# A helical minibinder against a Rotaria W2 domain-containing protein

The starting design was an 88-residue minibinder that laid its first and third helices against a W2 domain-containing protein from Rotaria. All the structures and effects on binding described here were inferred by computation, and none was observed experimentally.

Target sequence: MDPNENLYIRNIVLSYLKTCLINRESQKKTQEDIAKKRMTILNVIIEDKLEAEIQTVYAIQNFVNKLEHPPKIARLLFDIFYDEECITEKAFFEWLKHPDQSETEGHAIVQTSTTDFFTGLQ

Starting binder sequence: DDDDEEYEYLIRRIGRIFFRYLARAIRTGDFELFRRRLRRLYRRYRGDFDEDDFEDIFEFLLDIARVKLKILGIDDEDDFEEFFKEFR

Predicted structure:
Amino acid sequence: MDPNENLYIRNIVLSYLKTCLINRESQKKTQEDIAKKRMTILNVIIEDKLEAEIQTVYAIQNFVNKLEHPPKIARLLFDIFYDEECITEKAFFEWLKHPDQSETEGHAIVQTSTTDFFTGLQ
Amino acid sequence: DDDDEEYEYLIRRIGRIFFRYLARAIRTGDFELFRRRLRRLYRRYRGDFDEDDFEDIFEFLLDIARVKLKILGIDDEDDFEEFFKEFR
Repeated sequence: MDPNENLYIRNIVLSYLKTCLINRESQKKTQEDIAKKRMTILNVIIEDKLEAEIQTVYAIQNFVNKLEHPPKIARLLFDIFYDEECITEKAFFEWLKHPDQSETEGHAIVQTSTTDFFTGLQ
Repeated sequence: DDDDEEYEYLIRRIGRIFFRYLARAIRTGDFELFRRRLRRLYRRYRGDFDEDDFEDIFEFLLDIARVKLKILGIDDEDDFEEFFKEFR
């Protein structure tokens, strides 16, 4: 996959994640509706493209790592992106089983905190 | 419910059109045409949504376009901010 495309996917997913979490601190439950509408736009770009899906998992990994792994956040984000059909089982298992050696920071911790998510896929 | 499915369909439709226009603008360098097409797209669909929702959707699309253009070295951010203000 084109390195510029990987960076593009990373940046738009990170922007989405930052916007949704920051607004939750000061916003009513209508923020969930806004997050769902924005996810629909992300799906236009990401869905059914294995490489973009995997980059999305790494964006989640990087985001959670920057937050220093708050409890349950990695699991919640995996559930959301799976339930909205943005990321498929195949992409999650590629991330799990064939980790990119250049993307090791935070991977093990996210893996450990999402064990139940992966058990639920079996 | 049916309204939620139609709303999602419209958002997907707008997104696909938007990214097609962006891809053409990147390929041809014609960002004046891109702006005219986005203005038409905005006016065409704004009535199908709550005003605040539509502004959020369109702002997010413009944010995504900025990311793509910046990565590609096509750094025309001031034009997009001015463009978005025209719709407020």

The site comprised two helical stretches of the target, N4 to Y16 and I34 to I45, plus the loop residue E47. From binder helix 1, Y7, I11, R12 and F19 lay along target K37, T40, I41, V44 and I45, with R12 also forming a salt bridge to target E47.

Binder helix 3 crossed both stretches. At one end, its D53 and D56 paired with target K37 and R38. In the middle, its I57, F60 and L61 converged on target I41, while I64 touched target Y8, I12 and I45. Farther along, binder V67, K68 and I71 covered the target's N-terminal helix, where K68 paired with target E5.

Each design carried one or more binder substitutions and was compared with the template, meaning the best design up to that point.

## Around target I41 and V44

The first design combined R16T, I57Q and L61I, and it was predicted to destabilize the complex severely. In the template, binder I57 and L61 both rested on target I41, while R16 only grazed target V44. The variant could not be placed with confidence. A polar amide at 57 or a β-branched side chain at 61 might have spoiled the nonpolar packing, but the three effects could not be separated.

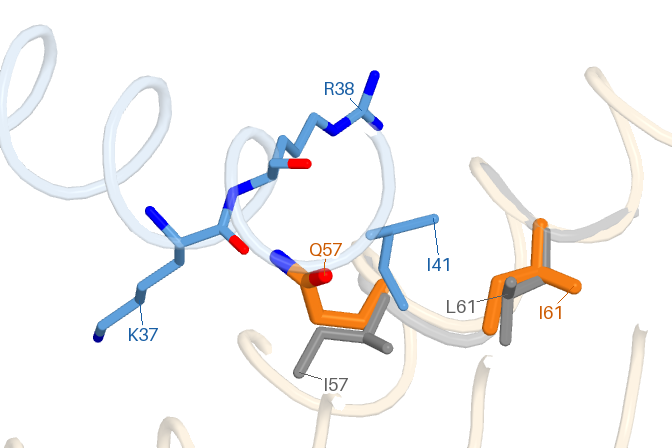
I57Q and L61I beside target K37, R38 and I41, with old side chains in gray, new ones in orange and target residues in blue, as in all the close-ups. These views use one predicted model apiece and draw its polar contacts as dashes; some don't hold up in repeat predictions, and the text doesn't count them.

L61Y, made alone, was also predicted to be strongly destabilizing. The leucine had packed against target I41, whereas the tyrosine gave no reliable binding mode. The likely reading is that this spot suits a medium aliphatic side chain and cannot accommodate a rigid ring tipped with a hydroxyl.

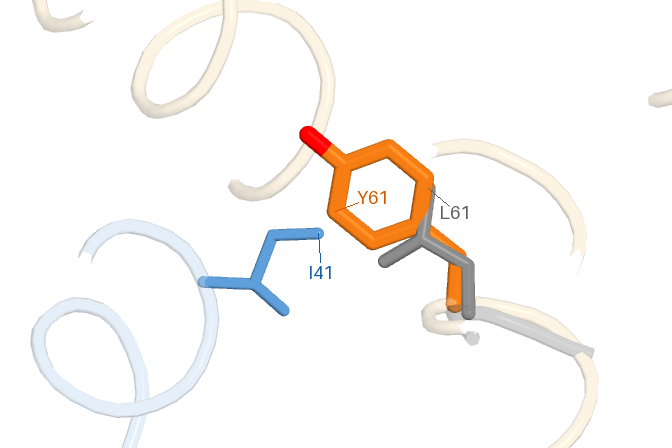
L61Y near target I41, with the variant laid onto the earlier design's pose.

With G15A, the prediction was a more stable complex. Binder G15 had scarcely reached target V44, and the added methyl group now packed against it. Alanine also favors a helix more than glycine does, so the substitution may have both filled a small gap and steadied helix 1. This design became the template.

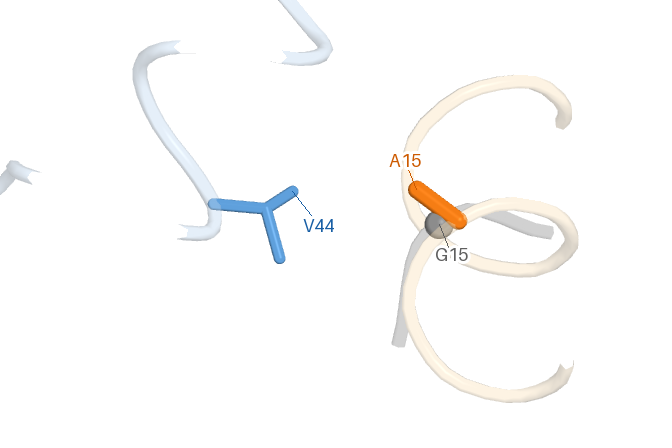
G15A next to target V44.

## The two ends of the site and the binder's periphery

R12F brought a large predicted destabilization. Binder R12 had done two jobs, lying against target V44 while its guanidinium group paired with target E47. Phenylalanine offers nonpolar surface but nothing for a carboxylate, and the variant had no dependable pose.

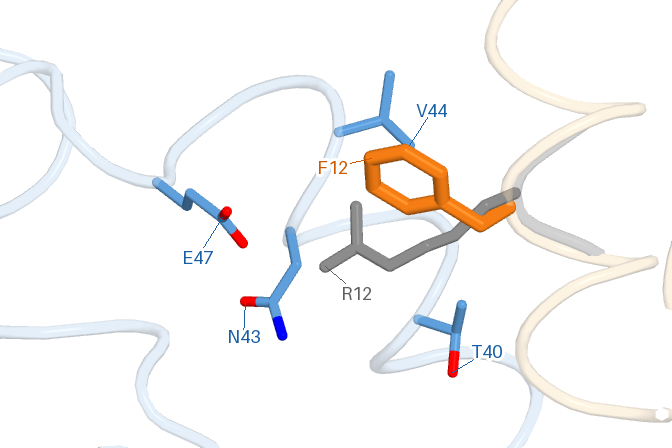
R12F with target T40, N43, V44 and E47.

On helix 3, V67I was predicted to stabilize the complex. Valine and isoleucine touched the same target residues, N11 and I12, so no new partner accounted for the gain. Presumably the extra carbon filled the existing contact more completely. I67 joined A15 in the template.

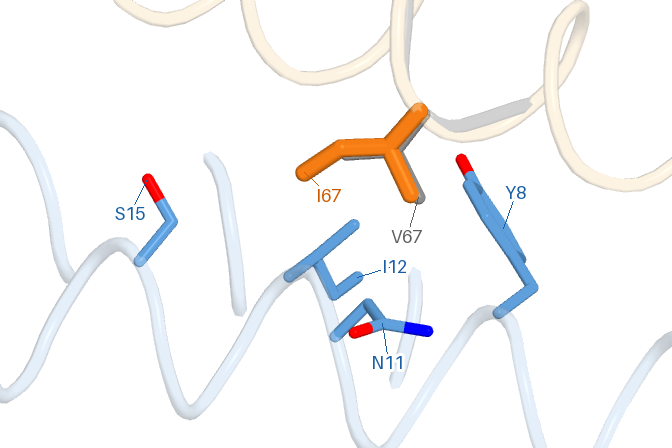
V67I facing target Y8, N11, I12 and S15.

D2E left the predicted stability essentially unchanged. Neither acid, near the binder's N terminus, made a lasting contact with the target, and the charge was the same. The template kept D2.

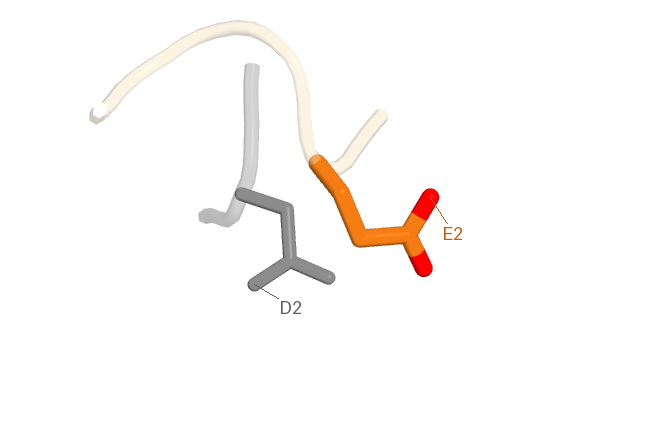
D2E, with no target residue close enough to be drawn.

Nor did I74L make an appreciable difference to the computed stability. This binder loop position did not engage the target as either isoleucine or leucine, and the exchange was not carried forward.

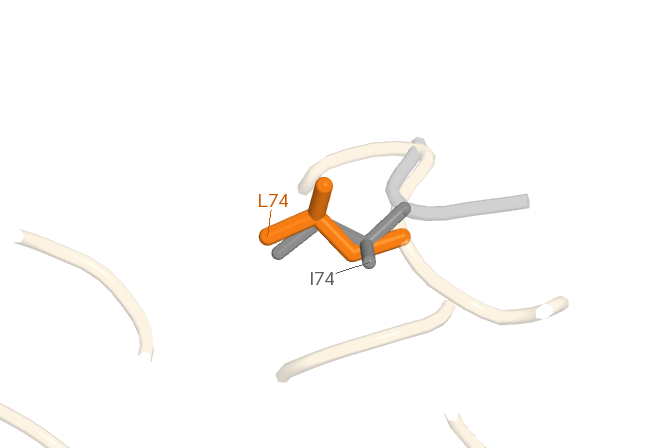
I74L, with no target residue near enough to appear.

R12Q was predicted to destabilize the complex substantially. The glutamine still lay on target V44 and also touched T40, but the salt bridge to target E47 was gone. Because packing survived, the result pointed to arginine's charge and reach as the missing ingredients.

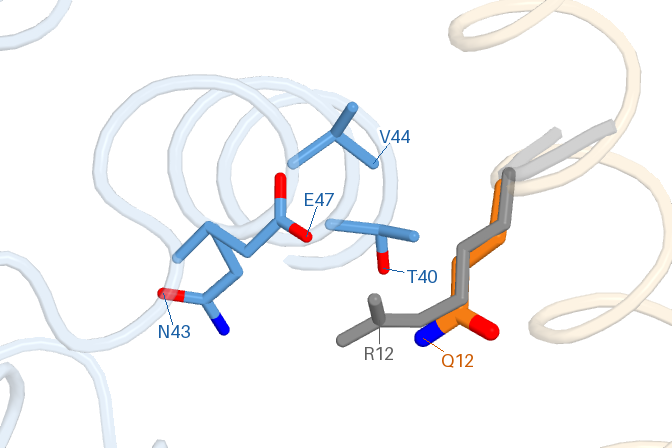
R12Q alongside target T40, N43, V44 and E47.

A design with A15R, F19T and K68W suffered a large predicted loss of stability. In the template, binder A15 sat against target V44, F19 covered target I41, V44 and I45, and K68 lay on target Y8 while pairing with E5. No convincing pose emerged for the variant. It put a long, charged residue where a methyl had fitted, shrank a broad hydrophobic contact and removed a charge partner, any of which could have been costly.

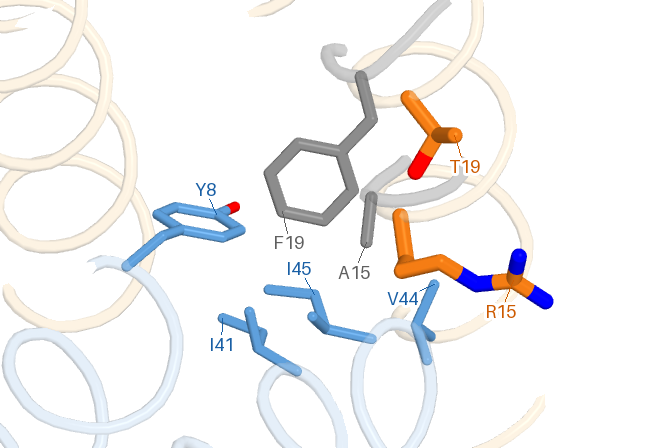
F19T and A15R with target Y8, I41, V44 and I45, the variant laid onto the earlier design's pose.

For R12H, the prediction was a less stable complex. Histidine kept the contact with target V44 but formed no salt bridge to E47, as expected of a shorter and mostly neutral side chain. The penalty was smaller than with phenylalanine or glutamine, for reasons the contacts did not reveal. All three replacements lacked arginine's long, positively charged side chain, and all three fell short of it.

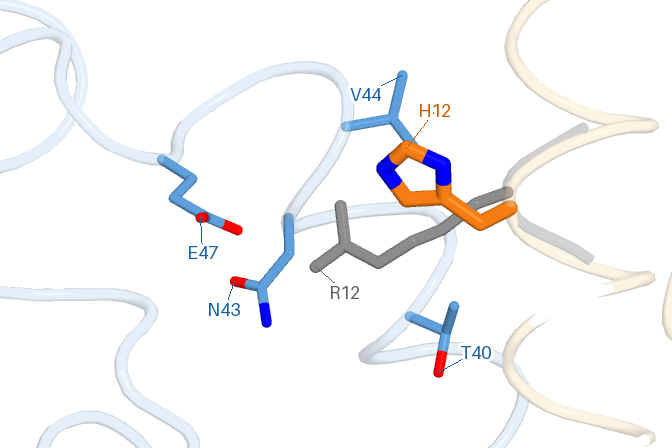
R12H beside target T40, N43, V44 and E47.

## Helix 3 against target K37 and R38

I57K was predicted to destabilize the complex. In this template, binder I57 rested on target K37, and the lysine touched more residues, namely target K37, R38 and I41. Elsewhere, however, binder I11 and D53 lost their packing on target K37, and F19 lost its contact with target I41. A positive charge beside two basic target residues probably unsettled the neighborhood, so the additional contacts were no advantage.

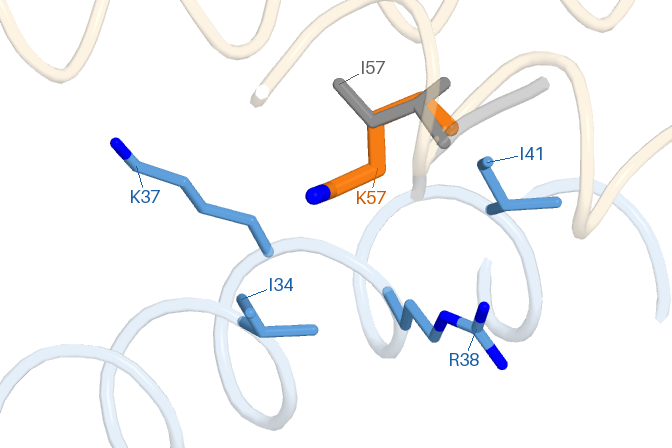
I57K among target I34, K37, R38 and I41.

The neighboring substitution, D56S, was about neutral for predicted stability. The aspartate had touched target I34 and formed a salt bridge with target R38. Serine instead made hydrogen bonds to R38, one of them through the backbone, and binder E59 took up a salt bridge with the same arginine. That handover may explain why this charge could be spared. The template stayed as it was.

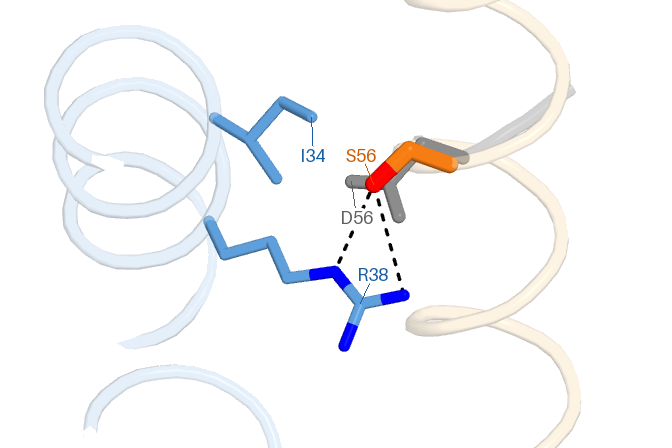
D56S with target I34 and R38.

Together, D4L, F19Y and F60Y were predicted to destabilize the complex greatly. Binder D4 had only brushed target K36, and the leucine made no persistent contact. Binder Y19 kept target V44 and I45 but traded packing on I41 for a hydrogen bond to its backbone. Binder Y60 kept target R38 and I41, lost Y16 and L42, and hydrogen-bonded to the backbone of target I12. Binder D63 also gained a hydrogen bond to target S15.

The new polar contacts apparently did not repay the lost packing and the cost of stripping water from two hydroxyls, although no single substitution could be blamed.

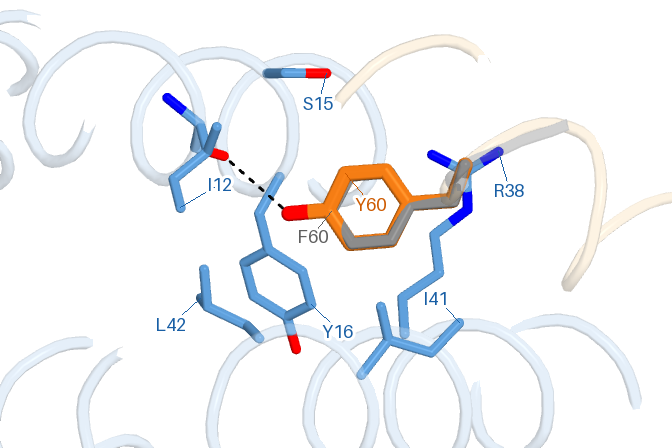
F60Y surrounded by target I12, S15, Y16, R38, I41 and L42.

## The rim and the hydrophobic center

E55D had no notable effect on the modelled stability of the complex. Although it lay on binder helix 3, this position had no regular partner on the target with either acid. E55 was retained.

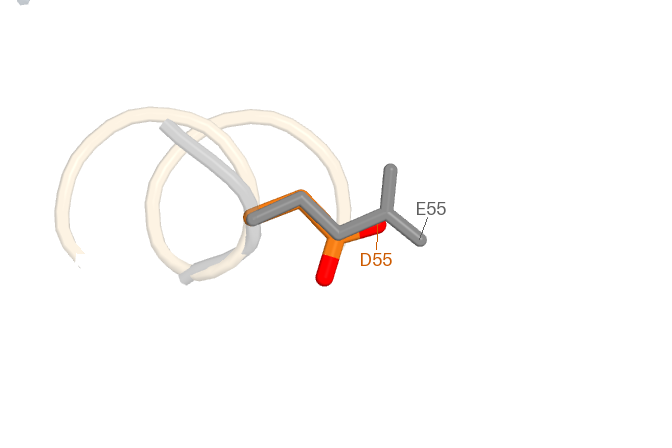
E55D, with no target residue within drawing distance.

Predicted stability was likewise about the same with E8D. The binder's glutamate had just skimmed target T40, whereas the shorter aspartate hydrogen-bonded to it, and binder R12 also came to rest on T40. A hydrogen bond at the rim competes with water and may yield little net gain. This substitution was not kept.

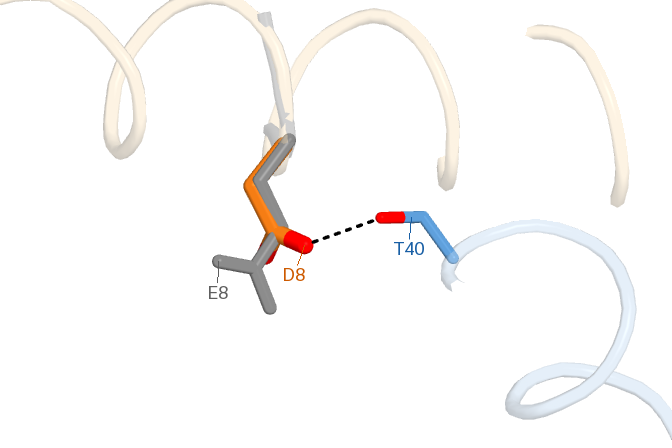
E8D next to target T40.

The combination of I11K, R16F and L61R was predicted to be highly destabilizing. Binder I11 had packed against target K37, T40 and I41, L61 against I41, and R16 had been at the fringe of target V44. The variant's position on the target was left uncertain. Two new positive charges on a hydrophobic patch flanked by target K37 and R38 were a plausible cause, though a contribution from F16 could not be excluded.

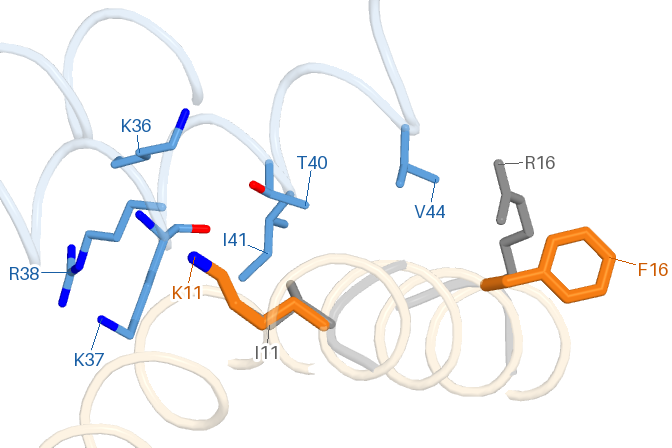
I11K and R16F with target K36, K37, R38, T40, I41 and V44, the variant laid onto the earlier design's pose.

R44E, D63I and D78F, introduced together, were predicted to stabilize the complex. Binder positions 44, on helix 2, and 78, in a loop, had no sustained contact with the target before or after. Position 63 went from no steady contact to a glancing one with target S15. Meanwhile, binder R12 gained packing on target T40, and binder E59 formed a salt bridge with target R38.

Each of those two gains had already appeared in a neutral design, so the contacts did not fully explain the improvement. All three substitutions entered the template, with none individually credited.

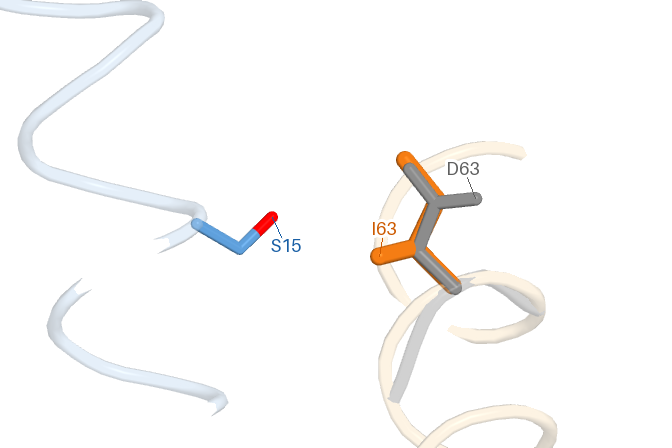
D63I near target S15.

With I64F, K68F and F80Y, the predicted destabilization was large. Binder position 64 moved from target Y8, I12 and I45 to I12, S15 and Y16. Binder F68 lay on target Y8, N11, I12 and S15, but could not keep the lysine's salt bridge to target E5. Position 80 remained out of contact.

The whole binder had shifted. Its A15, R16 and F19 picked up target I41, V44 and I12, respectively, while its Y7 lost target K37, I11 lost I41 and F19 lost V44. The two new rings on helix 3 may have been too bulky for the original arrangement, but neither was tested alone.

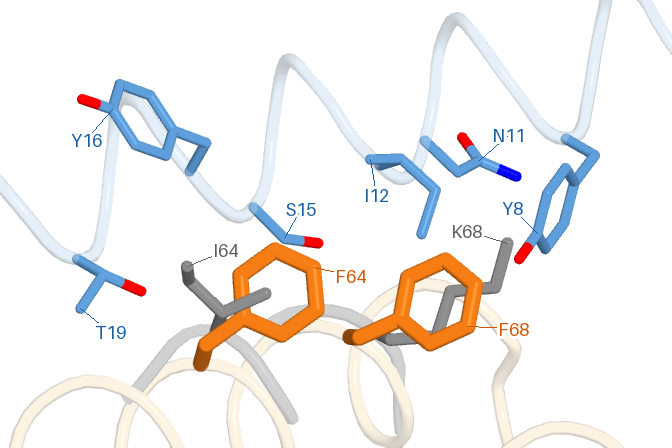
I64F and K68F with target Y8, N11, I12, S15, Y16 and T19, the old binder laid onto the new pose.

## The interface as a whole

The best design overall carried G15A, R44E, D63I, V67I and D78F. It was predicted to form a far more stable complex than the starting design, with a confidently modelled interface.

Final binder sequence: DDDDEEYEYLIRRIARIFFRYLARAIRTGDFELFRRRLRRLYREYRGDFDEDDFEDIFEFLLIIARIKLKILGIDDEFDFEEFFKEFR

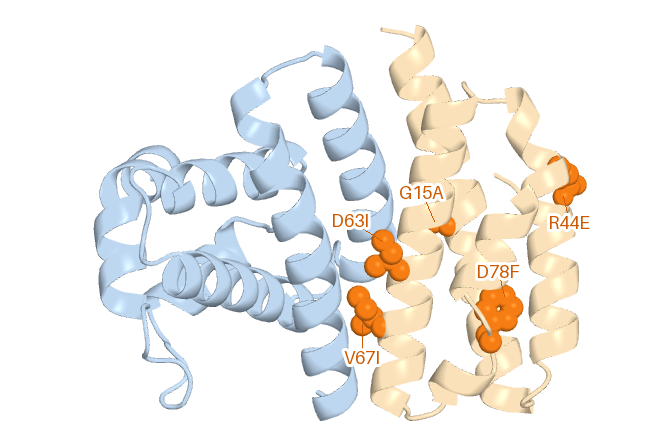
The final complex, with the target in pale blue, the binder in pale orange and the side chains that differ from the start as orange spheres.

For this target, the predictions favor a closely fitted nonpolar surface over I12, I41, V44 and I45. The binder supplied it with aliphatic side chains at 11, 61 and 64 and phenylalanines at 19 and 60, extended by Y7 and I57 on target K37 and by I71 on the target's N-terminal helix. The two gains traceable to single substitutions each added one carbon to an existing contact: alanine at 15 and isoleucine at 67.

Around that center, the predictions favor complementary charges, most clearly binder R12 opposite target E47. The best design also kept binder K68 opposite target E5, and the acids D53, D56 and E59 opposite target K37 and R38, although D56 could give way to serine.

The predictions argue against replacing binder R12, placing lysine at 57 beside the target's basic pair, or putting tyrosine at 61. More tentatively, since the evidence came from combined substitutions, they disfavor charges at binder positions 11, 15 and 61, hydroxyls at 19 and 60, and large rings at 64 and 68.